Sequence changes in a minibinder against the PolC exonuclease domain

The target was the exonuclease domain of the PolC-type DNA polymerase III from Halalkalibacterium halodurans. Its site was a largely nonpolar surface formed by helices, strands and adjoining loops.

Target sequence: FVVFDVETTGLSAVYNKIIELAAVKVKNGEIIDRFERFADPHEPLTNTIIELTGITDDMLKGQPEVEQVLNEFHAFIGDAVLVAHNASFDMGFLNTGFQKMGLGEAKNPVIDTLELGRFLYPTLKNHRLNTLCKKFDIELVSHHRAIYDAEATGHLL

Starting sequence of the 67-residue binder: QSLSDLSPSEKADHREYRRYGIKLFRAKNKKERRKYYNEAQKYFKKLPKWARNQLRIADKSLKIIAA

The two are predicted to dock like this:
Amino acid sequence: FVVFDVETTGLSAVYNKIIELAAVKVKNGEIIDRFERFADPHEPLTNTIIELTGITDDMLKGQPEVEQVLNEFHAFIGDAVLVAHNASFDMGFLNTGFQKMGLGEAKNPVIDTLELGRFLYPTLKNHRLNTLCKKFDIELVSHHRAIYDAEATGHLL
Amino acid sequence: QSLSDLSPSEKADHREYRRYGIKLFRAKNKKERRKYYNEAQKYFKKLPKWARNQLRIADKSLKIIAA
């Protein structure tokens, strides 16, 4: 499995950009590899995004272009099963970027832990990542940092 | 349509599908995951098409986990 998470400048895969992409490769229930990159969007972040993610303009200045990050990530994922919490959001950003680069959409199988959690545990107050982590006694360090969210999602599996 | 609109017998089938889905999700090995997926499918197939469609993303995830 490759469990991944993105942070972005906004909600639209068409108009907004990836600013952090992180993943863990999980085999036999263990993390065996990690991917973590910031991407320079070449535009200022809104205060809302800064507060939500803890990512600042200074952290992104001079980081690689999103195309380079996505090219490296494309190689990292190979043909693995992809896992994300609310996966349509994250896959939307990946596939928009991959198509712009001429790589085509990812054909990998995808597991959405949000939809799966809603089905299996419908009586939870919500199915946000922190709620599921609390249910399964999984430590979630710093909400809304992609590497920590990816690690936490990997432990739900 | 809402899953609350299922008949009493269809609601029982939906509960069994979820119960085996939980067993599948928590299973320790591939053999158990495959077994629980097969059990879950017996109940999934009894649901009306509109209900199966509403559950399609969850079912796809269970199938991938059991593969």

All structures and outcomes described here were predicted by computer, and binding was never measured.

In the starting model, binder helix 1 laid Y17, R18, I22 and F25 across target L116, F119, L120, Y121 and P122. On binder helix 3, L55 and A58 met target F119, and I57 met target E115. Binder S61, I64 and I65 gathered around target strand residue I111. The starting sequence served as the first working design, and each new design was made from, and compared with, the working design of the time.

R26Q/S61N/I65L weakened predicted binding and was set aside. Binder R26, on helix 1, had only grazed target Y121 and F136, while binder S61 and I65 had rested on target I111. The altered binder could not be placed reliably, so its contacts gave no way to divide the loss among the changes.

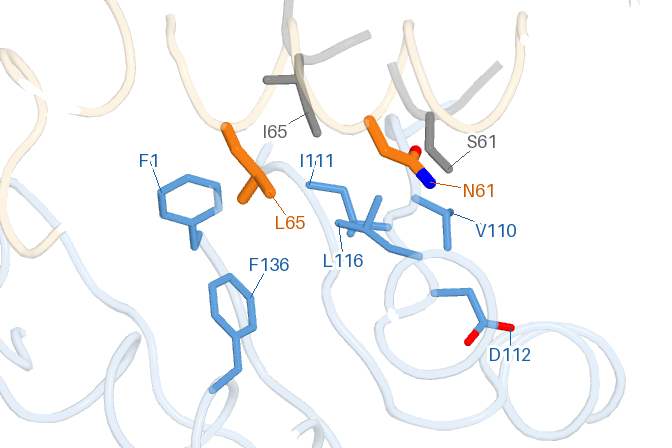
Binder changes S61N/I65L beside target F1, I111, D112 and L116, with old side chains in gray, new ones in orange and target residues in blue. The close-ups each come from a single predicted structure, whose polar contacts are dashed; the text goes by what most predictions agree on, which may be fewer bonds.

With K23L/S61I, predicted binding was about the same, and the working design stayed. Binder K23 had made no lasting contact with the target. Isoleucine at binder position 61 offered more nonpolar surface near target I111, but the pose was too uncertain to show whether it packed there.

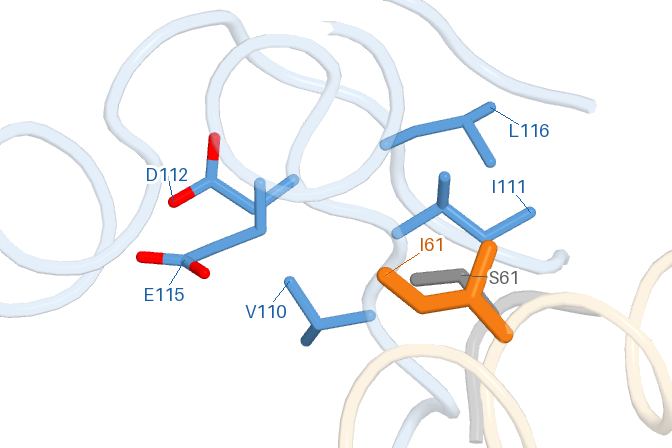
Binder change S61I beside target I111, D112, E115 and L116.

R26Q/S61N gave weaker predicted binding and was not kept. Binder I65 was intact here, so a loss did not require I65L. The new pose was again uncertain, leaving open whether the cause was removal of the arginine near target Y121 and F136 or the larger polar group near target I111.

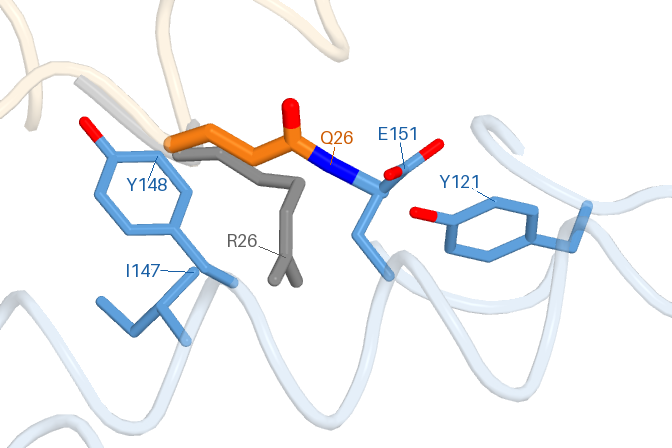
Binder change R26Q with target Y121, I147, Y148 and E151, the old binder overlaid on the new pose.

S4D/R26Q/S61N was also predicted to bind more weakly than the working design. Binder S4 lay in a loop with no regular target partner, and an acidic side chain there did not rescue the other two changes. No dependable pose emerged.

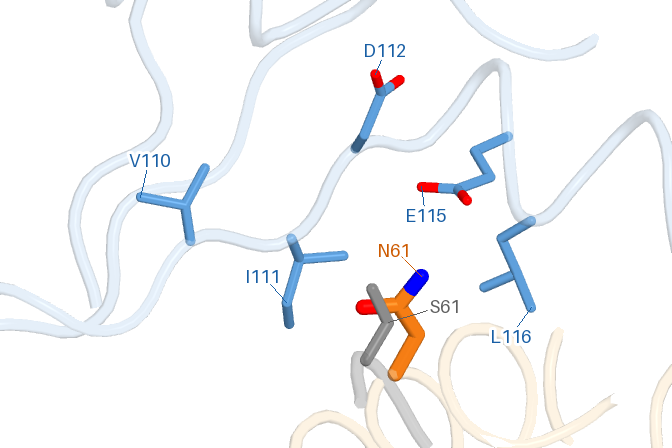
Binder change S61N beside target I111, D112, E115 and L116.

Predicted binding was weaker for G21A/S61I, which was dropped. Binder G21 had just brushed target L120 from helix 1. Because S61I had been tolerated alongside K23L, the methyl group added at position 21 may have crowded this spot, although there was no trustworthy pose to confirm it.

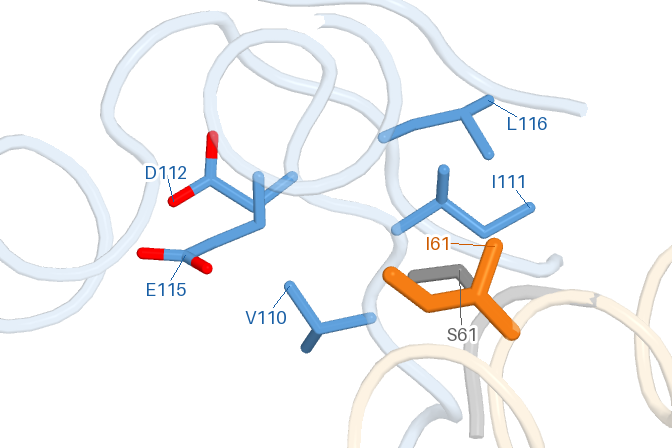
Binder change S61I with target V110, I111, D112 and L116.

K60R/S61N/I65L strengthened predicted binding and became the working design. Where serine had simply rested on target I111, binder N61 hydrogen-bonded to target E115 and the backbone of target D112, and lay against target L116. Binder L65 retained the contact with target I111 and also reached target F1, perhaps because leucine branches farther from the backbone than isoleucine does. Binder R60, like the lysine before it, had no steady partner. Elsewhere, binder F25 gained packing against target Y121, binder R33 met target F1, and binder K28 formed a hydrogen bond to the backbone of target L157.

S61N/I65L had thus accompanied a loss with R26Q and a gain with K60R. This suggested that keeping R26, adding R60, or both mattered, but no single change could be credited.

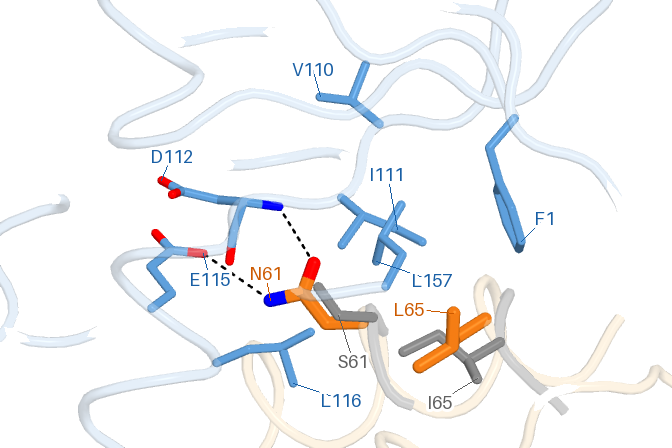
Binder changes S61N/I65L beside target F1, I111, D112, E115 and L116.

The reversion N61S left predicted binding essentially level, and N61 stayed in the working design. Serine still touched target L116 but lost the hydrogen bonds to target D112 and E115, while binder R26 gained one to the backbone of target L156. The asparagine's bonds therefore appeared either dispensable or offset by the new one.

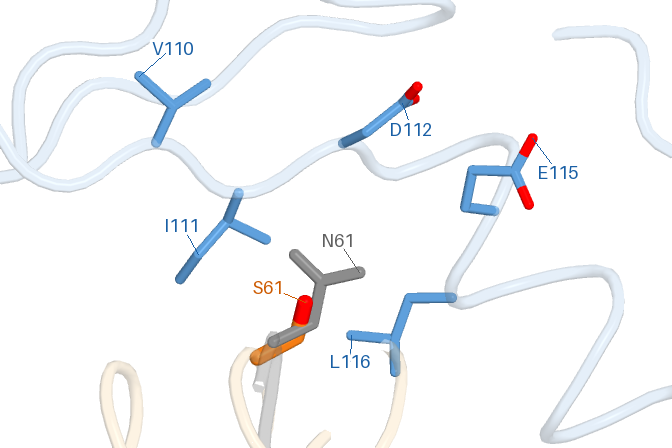
Binder change N61S beside target D112, E115 and L116.

Q54N made predicted binding slightly stronger and was carried forward. It shortened an amide side chain on binder helix 3 by one methylene. Neither residue engaged the target consistently, so the contacts did not explain the small gain.

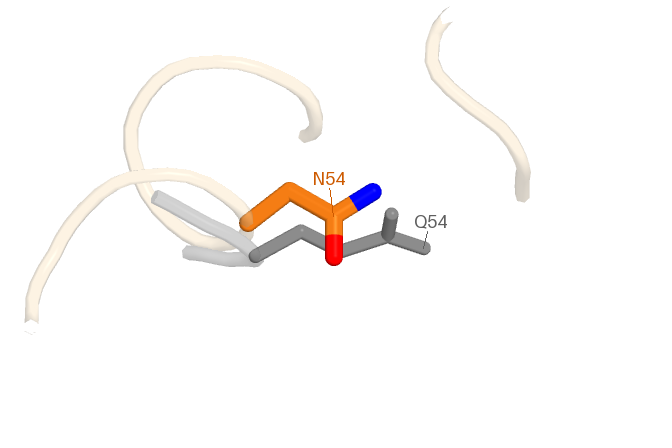
Binder change Q54N, with no target residue near enough to be drawn.

For N29S/D59E, predicted binding was stronger, and both changes entered the working design. Binder loop position 29 only skimmed target N28 as either asparagine or serine, and binder position 59 had no stable target contact before or after. Glutamate generally suits a helix better than aspartate and may have steadied helix 3. However, the changes were not tested separately, and the contacts offered no explanation.

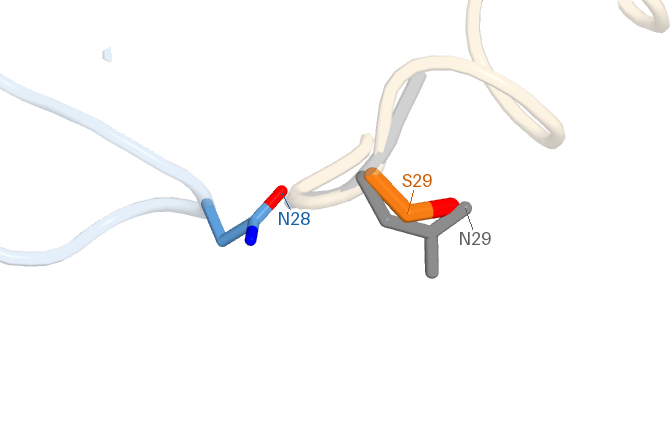
Binder change N29S beside target N28.

R18W/I57N made predicted binding far weaker and was discarded. Binder R18 had lain against target F119, L120 and P122, and binder I57 against target E115. A rigid indole may fit poorly where a flexible arginine chain had been, and asparagine offers less nonpolar surface and helix support than isoleucine. Without a reliable new pose, either explanation remained possible.

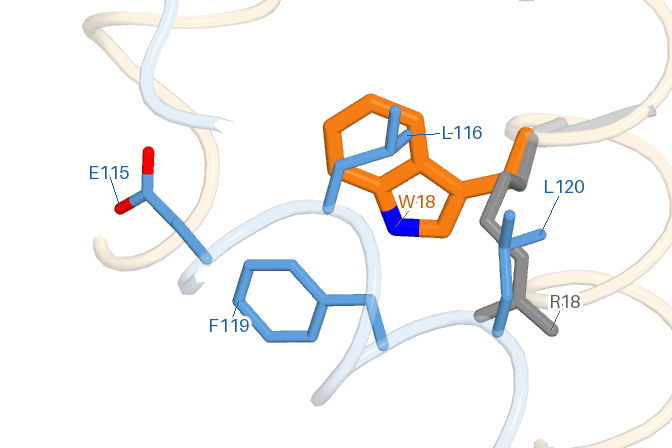
Binder change R18W with target E115, L116, F119 and L120, the old binder overlaid on the new pose.

Predicted binding was much weaker with R18A/N61I/L65A, and the working design stood. The alanines cut back side chains that had covered target F119, L120 and P122 in one area and target F1 and I111 in another. Isoleucine also could not supply the side-chain hydrogen bonds of binder N61. Since serine had been tolerated at 61, lost packing seemed a likelier cause than lost bonds, though the new arrangement was unresolved.

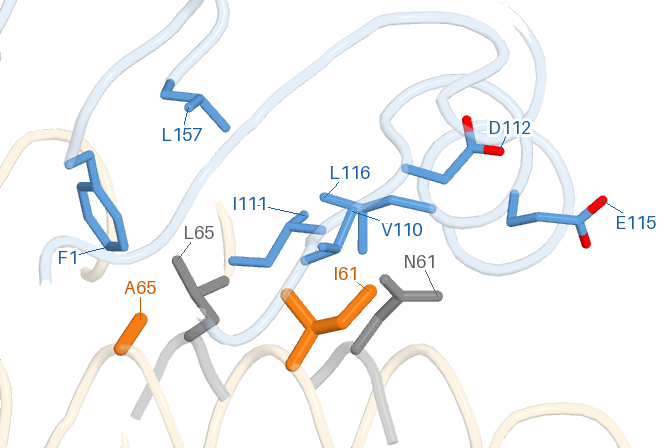
Binder changes N61I/L65A beside target F1, I111, D112 and E115.

R18F/G21W/F25M, all on binder helix 1, greatly weakened predicted binding and was not adopted. The ring of binder F25 had sat among target L116, L120, Y121, L156 and L157. The design replaced it with a flexible chain, put a very large residue in place of the glycine near target L120, and exchanged the arginine on target F119 for a ring. The binder found no convincing position, suggesting that nonpolar character could not substitute for a matching shape.

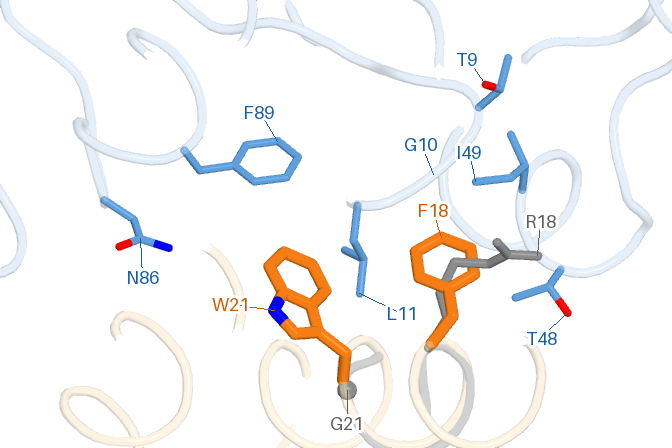
Binder changes R18F/G21W with target L11, I49, N86 and F89, the old binder overlaid on the new pose.

H14R/F25G/K28G gave far weaker predicted binding and was rejected. Binder H14 had made only glancing contact with target F119. The glycines removed the broadly packed ring of binder F25 and the side chain of binder K28, a residue that had touched target G29 and bonded to the backbone of target L157. Lost packing and a looser backbone were plausible causes, but the model was too uncertain to distinguish them.

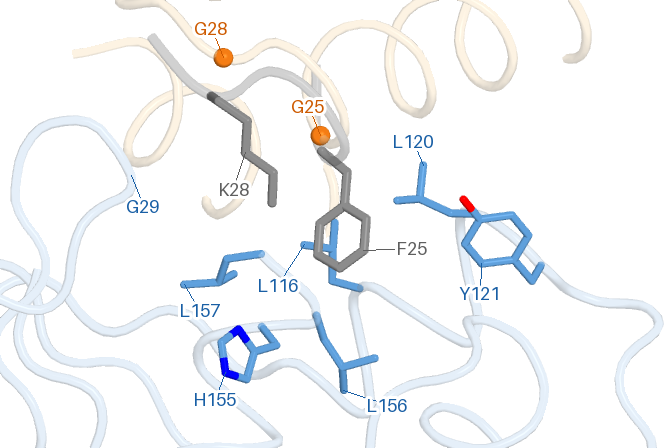
Binder changes F25G/K28G beside target G29, L116, L120, Y121, L156 and L157.

With Y17L/K28Q/N61K, predicted binding weakened sharply, and none of the changes was retained. Binder Y17 lost the aromatic ring that had met target F119, and binder K28 lost its charge near target L157. Lysine at binder position 61 could in principle pair with target E115, but may have been too long for the space. No clear pose was available to test these ideas.

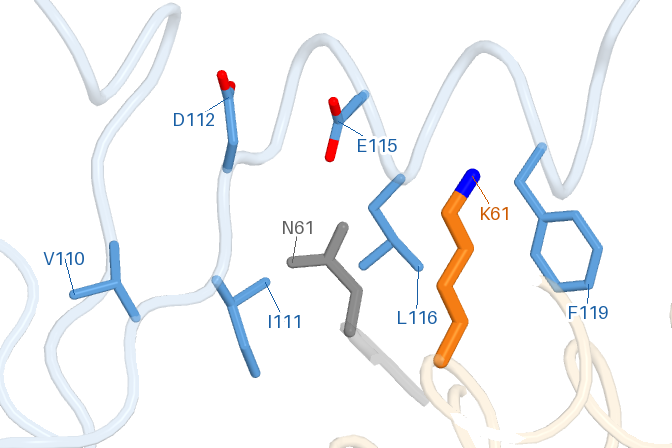
Binder change N61K beside target D112, E115, L116 and F119.

R26E/N61I/L65R was predicted to bind far more weakly and was set aside. It reversed the charge of binder R26, which by then packed against target F136, and removed the amide of binder N61. It also put a charge where binder L65 had met target F1 and I111. Burying a charge against such nonpolar residues is usually costly, but the pose was unreliable and each change's share unknown.

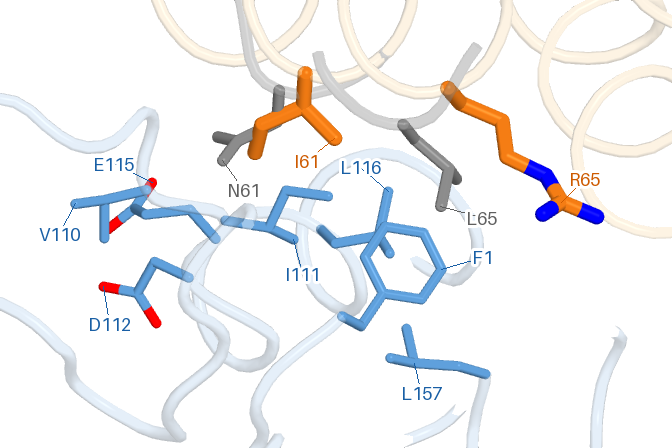
Binder changes N61I/L65R beside target F1, I111, D112 and E115.

I22V had little effect on predicted binding, and binder I22 was retained. Valine, also branched but one carbon smaller, still packed against target L120 and Y121, which probably explained the tolerance. Binder R18 gained a hydrogen bond to the backbone of target F119, with no evident net benefit.

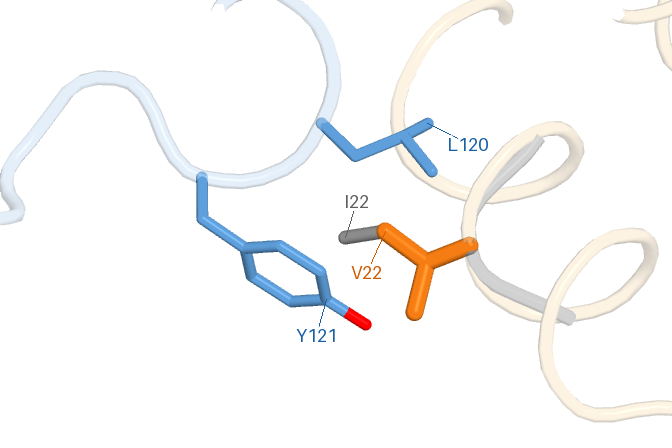
Binder change I22V beside target L120 and Y121.

The best design overall carried N29S/Q54N/D59E/K60R/S61N/I65L. Its predicted binding was far stronger than that of the starting design, and its interface was modelled with moderate confidence.

Final sequence: QSLSDLSPSEKADHREYRRYGIKLFRAKSKKERRKYYNEAQKYFKKLPKWARNNLRIAERNLKILAA

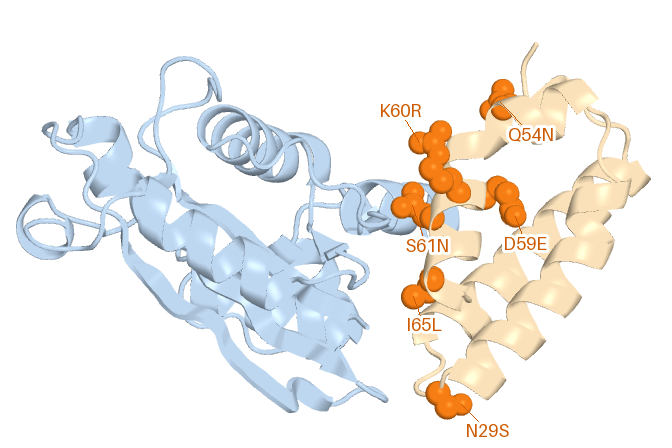
The whole final complex, with the target in pale blue, the binder in pale orange and side chains that differ from the start as orange spheres.

The predictions favored a binder that covered the target's nonpolar surface with closely fitted side chains. On binder helix 1, this meant aromatic Y17 and long, flexible R18 against target F119, isoleucine or valine at 22 against target L120 and Y121, and the F25 ring among the target leucines. Basic binder residues R26, K28 and R33 met target F136, L157 and F1, respectively. On binder helix 3, nonpolar L55, I57, A58, L62, I64 and L65 extended the packing from target F119 to target I111 and F1, while position 61 accepted a small polar residue, asparagine or serine. Gains also came with conservative changes at binder positions 29, 54, 59 and 60, which had little or no target contact.

The predictions disfavored designs that enlarged binder G21, replaced R18 or R26, removed the ring at 17 or 25, or made position 65 small or charged. Each of these changes was tested only in combination, so their individual costs remained inferences.